Replacements in a nanobody designed against CsiD

The target is the protein CsiD from Gammaproteobacteria.

Target sequence: MNSDNSDSYLRQPHRVMELHNDGTYVEEDTDFNLMLKIDEQNMEGGNSLLLHLDDWEDLEKFSTHPLAFRDIRWAVPPSKNISKETYHPVFDTDVNGDLITSYIDQFAQPANFEEGVWLSELGESFESSKGIQSIRVPVGSFLLINNHMWLHGRDKFTPHEGLRRELMRQRGYFTHKKTLRKPRQ

Starting nanobody, numbered sequentially rather than by an antibody scheme: QVQLVESGGGSVQPGGSLRLSCVVSGYGYSIPSMGWFRQVPGKGLEWVSGIETSDGSTYYADSVKGRFTISQDNAKNTVYLQMNSLKPEDTAMYYCAALTRDLDTGRHKLYWGKGTQVTVSS

Structure prediction before any mutation:
Amino acid sequence: MNSDNSDSYLRQPHRVMELHNDGTYVEEDTDFNLMLKIDEQNMEGGNSLLLHLDDWEDLEKFSTHPLAFRDIRWAVPPSKNISKETYHPVFDTDVNGDLITSYIDQFAQPANFEEGVWLSELGESFESSKGIQSIRVPVGSFLLINNHMWLHGRDKFTPHEGLRRELMRQRGYFTHKKTLRKPRQ
Amino acid sequence: QVQLVESGGGSVQPGGSLRLSCVVSGYGYSIPSMGWFRQVPGKGLEWVSGIETSDGSTYYADSVKGRFTISQDNAKNTVYLQMNSLKPEDTAMYYCAALTRDLDTGRHKLYWGKGTQVTVSS
């Protein structure tokens, strides 16, 4: 049996894309994520999923945990022959003292069992949050997300013959560190 | 689908020994990181011990250090918890847990067995 799960789930179309922040394994800041819906035909499901940290029920539980501000290793799988890795916590604060996250479980490389358990519980808490908003982005429309205070993903969809879905994604940063804030609820 | 089956629980007098086993299946390519937890009725779940299958490193809660030993047999996909010098305080339902990446999402996921009862009483 061969179960190489290093890459396939990151690019596959119909499965849920779980909540995350972009740019977790690179040195550069990723302040925003821009997603443009280019094409979508014969699709059921596949809404954008969004969770603001302030709407997450377990924010205090996880942000006060001893591991919250400890470095985690973030790396692309070695089978990609890519040497990019970074070390940083899941939680940090912005210049105003507001909590922010940098998280994608699929690139987290826990150093020990305790870190892995915490990451598993963290991911389960995100994915079960009642604060998740589900948004359908029309073709020709875009979604601009504060990548520090919002986790984003995509709901599953049923594969169908003739299904088409295409997004254009752009990531970037602002030169002024205080320009990104959560939208009002 | 990951499945975990514990065995080896039972009743023993204080000072006695038991060996718990946990057979793991359905996790794909390699045996996952493993741990033991326990729950006393009316109390929360308590971590007991863990083992990193990649390098064999072992970890223990302070309450069991020196008395309990976790080990693995990769050929049998089995993790053991040797429990010596048992005390009445060790009475609990013992659960095996496996940490591995979910095959569909790749996220770290914790899987649990159904538990095996350990009772220490005179």

Nothing here comes from an assay: the structures and all effects on binding are computed predictions.

1. The first candidate carries H108I in the binder's CDR3 loop. His108 hydrogen-bonds to target Asp105 and rests against Asp105, Ala108, Pro110 and Ser120. With H108I, the binder's predicted hold on the target tightens, and this candidate becomes the current lead. Isoleucine keeps the backbone hydrogen bonds to target Asp105 and Ser120, gives up the side-chain bond, and newly reaches Gly116 and Leu119. The site probably rewards aliphatic packing more than a polar ring.

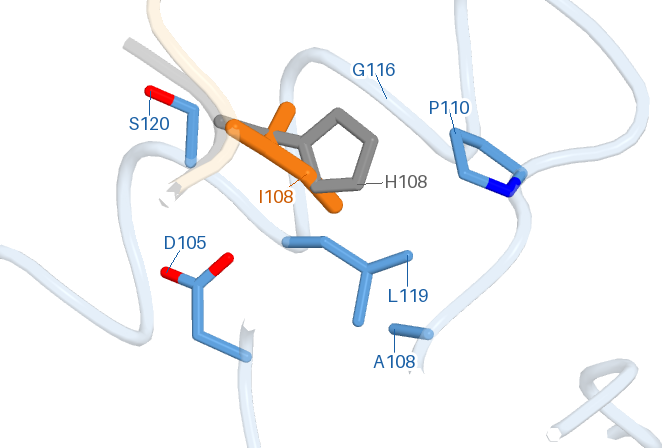
H108I among target Asp105, Pro110, Gly116, Leu119 and Ser120, with the old side chain gray, the new one orange and target residues blue. Throughout, dashed lines are the polar contacts of just the one model drawn; only those that persist from model to model count as bonds in the text.

2. G35S adds a side chain in CDR1, where Gly35 only grazes target Phe113. The binder is predicted to end up binding about as well as before, so glycine stays. Serine makes fuller contact with the ring, while binder Arg107 loses a salt bridge to target Asp105. The gain and the loss may cancel.

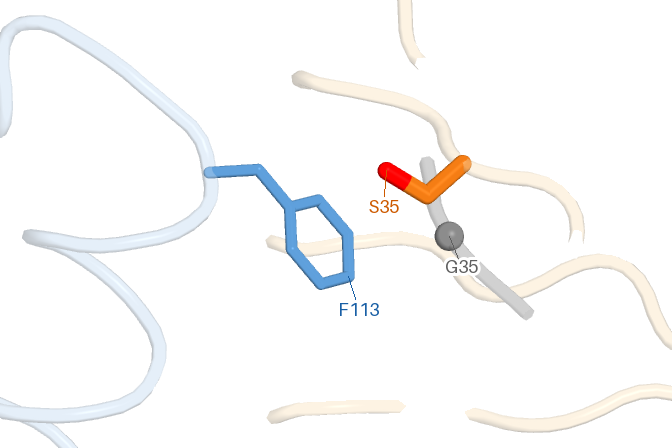
G35S beside target Phe113.

3. R107N replaces a CDR3 arginine that forms salt bridges with target Asp105 and Glu124 and bonds to the backbone of Gly123. Against the current lead, the predicted binding advantage goes to the lead. Asparagine hydrogen-bonds to target Glu18 and Gln106, but the salt bridges disappear. This acidic patch seems to prefer a long, positively charged side chain.

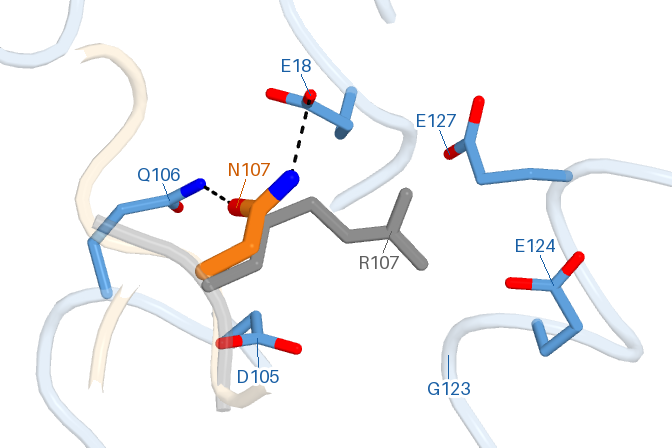
R107N with target Glu18, Asp105, Gln106, Gly123 and Glu124.

4. L99V shortens a CDR3 residue lying against target Phe113 and Gly116. The candidate is predicted to bind more strongly than the current lead and takes its place. Valine keeps both contacts and adds target Val117, while the backbone of binder Leu110 gains a hydrogen bond to target Ser120. The more compact hydrophobic group may let the loop settle better against the target helix.

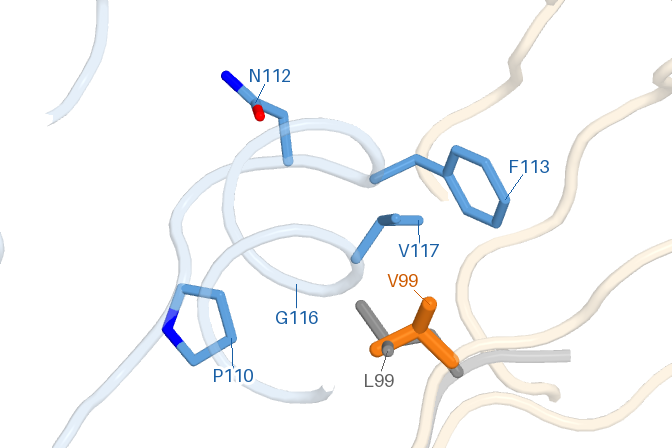
L99V near target Phe113, Gly116 and Val117.

5. E52P alters CDR2, where Glu52 touches target Asn112 and hydrogen-bonds to the backbone of Phe113. For this candidate, the computed strength of binding shrinks, and the replacement is dropped. Proline still touches target Asn112 but lacks the hydrogen bond, and binder Arg107 loses its salt bridge to target Asp105. The lost bonds, the lost charge or proline's rigid backbone could each contribute.

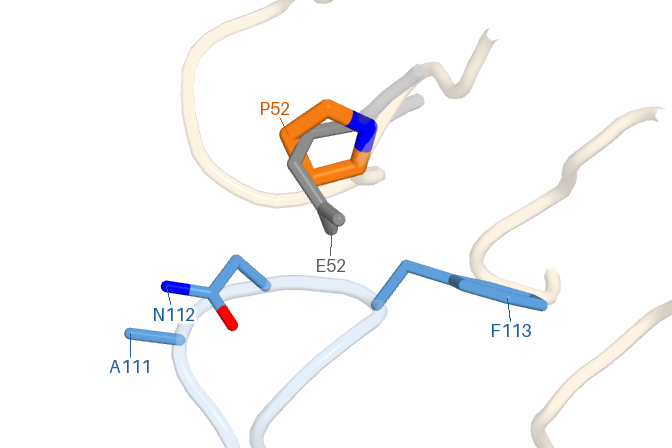
E52P next to target Ala111, Asn112 and Phe113.

6. Y29F removes the hydroxyl from a CDR1 tyrosine that leans on target Ser6. Modeling suggests that the binder retains its affinity, and the lead is unchanged. Phenylalanine finds no lasting partner on the target, which implies that the original contact contributes little.

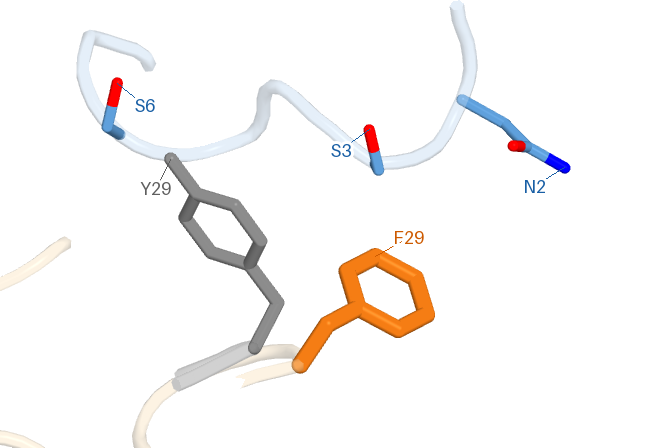
Y29F with target Asn2, Ser3 and Ser6.

7. L103P replaces a CDR3 leucine that also touches target Ser6. The binder's predicted hold is unchanged, and leucine is kept. Pro103 trades that contact for a backbone hydrogen bond to target Ser8, so the large hydrophobic side chain appears dispensable here.

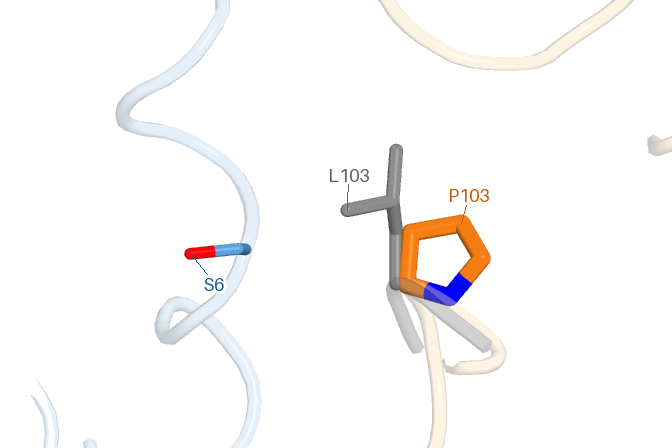
L103P beside target Ser6.

8. E52D shortens the CDR2 glutamate that contacts target Asn112 and bonds to the Phe113 backbone. The binder is expected to end up binding about as well as before, and Glu52 remains. Like proline, aspartate keeps the contact and loses the hydrogen bond. That bond alone is therefore unlikely to explain the cost of E52P; an acidic group or an unconstrained backbone probably matters more.

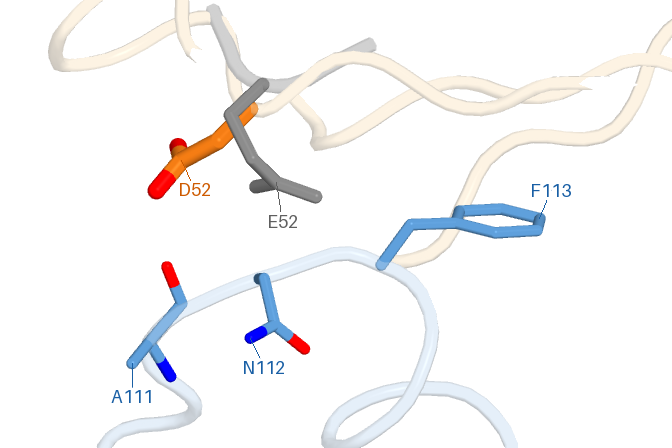
E52D next to target Ala111, Asn112 and Phe113.

9. L110S puts a small polar residue near the end of CDR3, where Leu110 rests on target Val117 and bonds through its backbone to Ser120. In predicted binding, the candidate has a large advantage over the current lead and succeeds it. Serine hydrogen-bonds to target Ser120. In the binder's framework, Phe37 gains contact with target Val117, and Trp47 with target Phe113 and Glu114. Removing bulk may let the framework close onto the helix, outweighing a lost salt bridge between binder Arg101 and target Asp105.

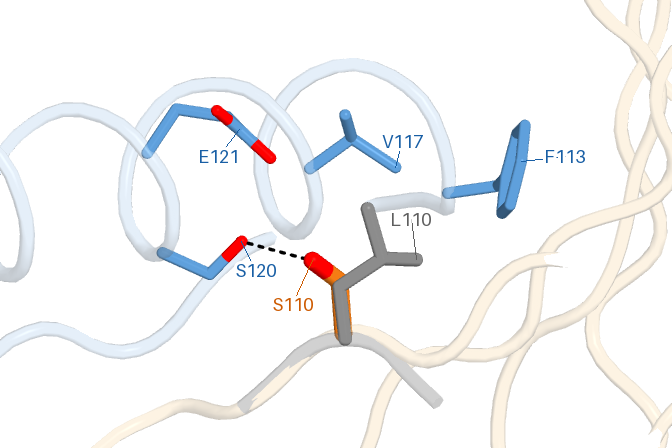
L110S among target Phe113, Val117, Ser120 and Glu121.

10. G35S returns, now on a lead that also carries L99V and L110S, with Gly35 still just brushing target Phe113. This candidate is predicted to bind far less strongly than the current lead and is discarded. Serine again meets the ring, but the contacts just gained by binder Phe37 and Trp47 vanish. The closer fit apparently leaves no room for a side chain. A replacement tolerated in one background can thus be costly in another.

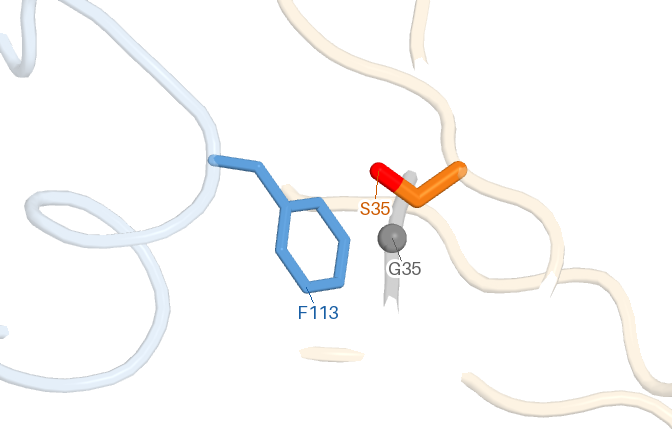
G35S and target Phe113.

11. A97L enlarges a residue at the base of CDR3 that touches target Phe113. The predicted strength of binding shrinks, so alanine stays. Leucine contacts both Phe113 and Val117 of the target, but binder Trp112 loses its own contact with Val117. The larger side chain may simply displace a useful neighbor.

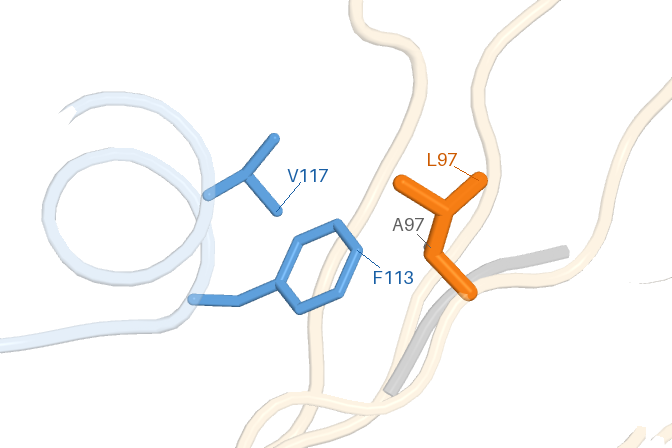
A97L near target Phe113 and Val117.

12. G35P places proline at the CDR1 glycine that skims target Phe113. Modeling suggests that the binder loses affinity, and the lead stands. Proline presses on the ring and the binder shifts, its Tyr27 and Tyr29 gaining contacts near the target's N terminus while its Phe37 and Trp47 lose contacts on the helix. As with serine, added bulk probably disturbs the fit, and backbone strain may also contribute.

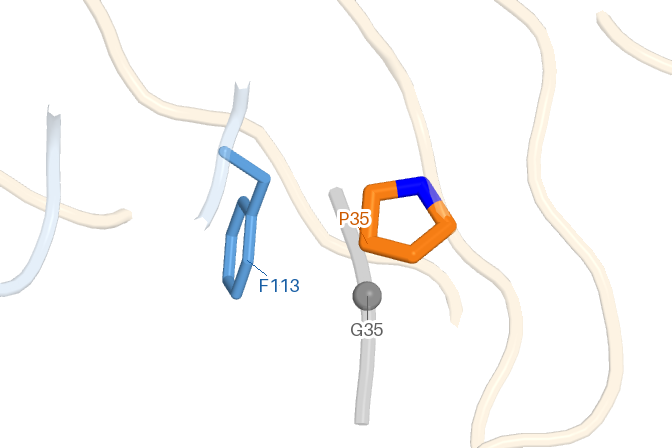
G35P beside target Phe113.

13. I108P replaces the CDR3 isoleucine that nestles among target Ala108, Pro110, Gly116, Leu119 and Ser120 and bonds through its backbone to Asp105. The binder's predicted hold loosens greatly, and isoleucine is retained. Proline, which has no amide hydrogen, loses that bond along with the contacts to target Ala108 and Gly116. Binder Arg101 and Thr105 also lose bonds to target Asp105 and Gln106, respectively, suggesting that the disturbance spreads along the loop.

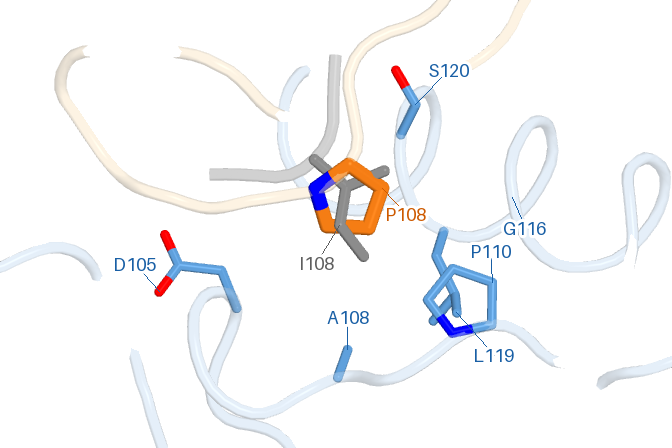
I108P among target Asp105, Ala108, Pro110, Gly116, Leu119 and Ser120.

14. D104P changes a CDR3 aspartate in only glancing contact with target Ser8, Tyr9, Gln12 and Arg15. In the model, the binder ends up binding about as well as before, and the replacement is not kept. Proline is similarly peripheral, lightly touching target Leu10, Gln12 and Arg15, which may be why it is tolerated.

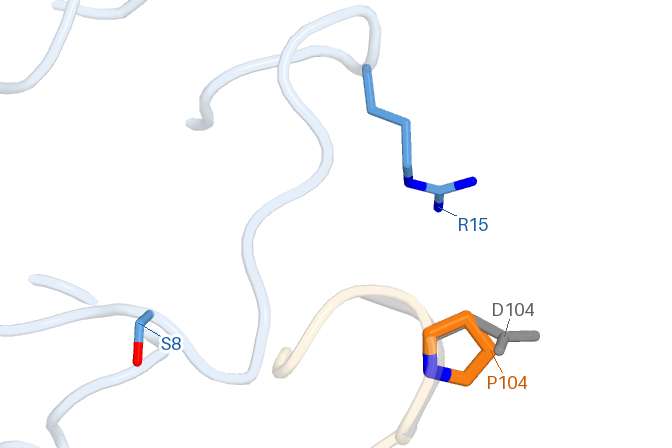
D104P with target Ser8 and Arg15.

15. S33V introduces a branched hydrophobic group in CDR1, where Ser33 scarcely reaches target Asn112 and Phe113. The predicted binding advantage lies with the current lead, by a wide margin. Valine sits against target Phe113, but binder Glu52 loses both its hydrogen bond and its contact with target Asn112. Since E52D sheds that bond without penalty, crowding around Phe113 or loss of the Asn112 contact is the likelier cause.

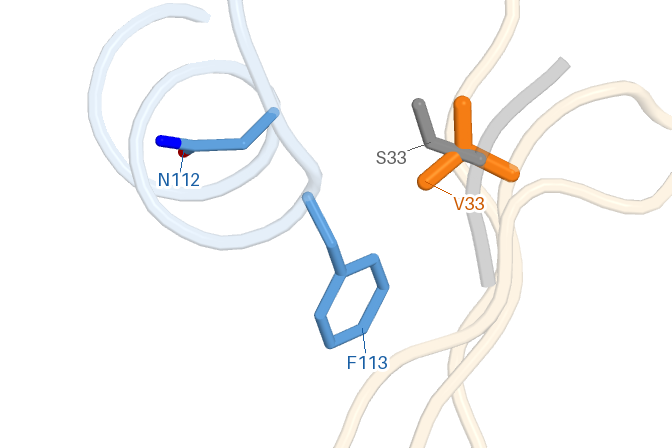
S33V next to target Asn112 and Phe113.

16. S110K exchanges the CDR3 serine that hydrogen-bonds to target Ser120 for a long cationic residue. The candidate is computed to bind much less strongly than the current lead, so serine stays. Lysine lies on target Val117 and forms a salt bridge with Glu121, yet binder Trp47 parts from target Glu114 and binder Trp112 from target Val117. Like leucine, it probably props the framework away from the helix.

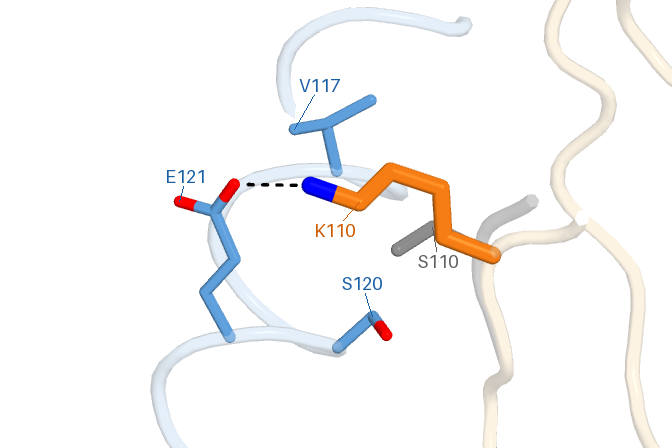
S110K among target Val117, Ser120 and Glu121.

17. I108F puts an aromatic ring where the CDR3 isoleucine meets target Ala108, Pro110, Gly116, Leu119 and Ser120. The predicted strength of binding shrinks sharply, and the lead is kept. Phenylalanine preserves the backbone bond to target Asp105 but misses Gly116 and Leu119, and binder Arg107 loses its salt bridge to target Asp105. Histidine misses the same residues, suggesting that a flat ring fits this pocket poorly.

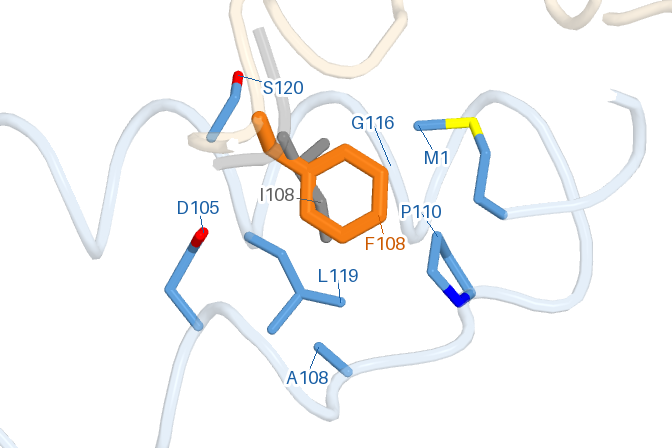
I108F among target Asp105, Ala108, Pro110, Gly116, Leu119 and Ser120.

The best design overall combines L99V, H108I and L110S. It is predicted to bind far better than the starting nanobody, and its interface is modeled with confidence.

Final sequence: QVQLVESGGGSVQPGGSLRLSCVVSGYGYSIPSMGWFRQVPGKGLEWVSGIETSDGSTYYADSVKGRFTISQDNAKNTVYLQMNSLKPEDTAMYYCAAVTRDLDTGRIKSYWGKGTQVTVSS

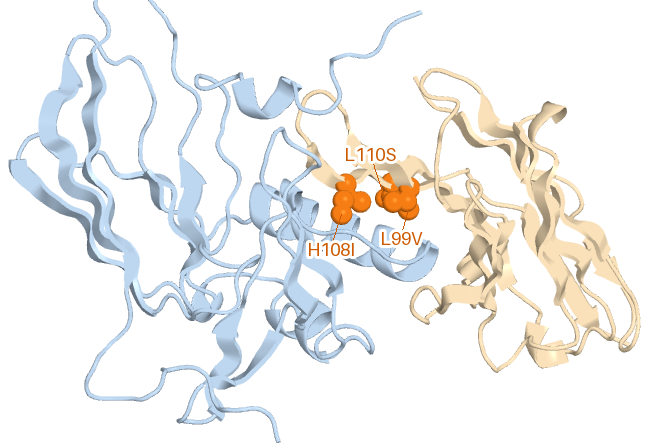
The final complex, with the target pale blue, the binder pale orange and the side chains from L99V, H108I and L110S as orange spheres.

The predictions favor a binder that fits closely around target Phe113 and Val117, using its framework aromatics Phe37, Trp47 and Trp112 and compact hydrophobic side chains at Ala97 and Val99. In CDR3, they favor a branched aliphatic residue at 108 to reach target Gly116 and Leu119, a small polar residue at 110 to bond with target Ser120, and arginine at 107 to pair with target Asp105 and Glu124. Binder Arg101, never replaced here, adds hydrogen bonds to the target backbone, and either acidic residue serves at binder position 52.

The predictions disfavor added bulk at binder positions 33, 35 and 97, long side chains at 110, aromatic rings at 108, and proline at 35, 52 or 108. The binder's peripheral positions 29, 103 and 104 tolerate the replacements tried. A new contact, even a salt bridge, is unlikely to improve predicted binding if it costs the framework its packing against the target helix.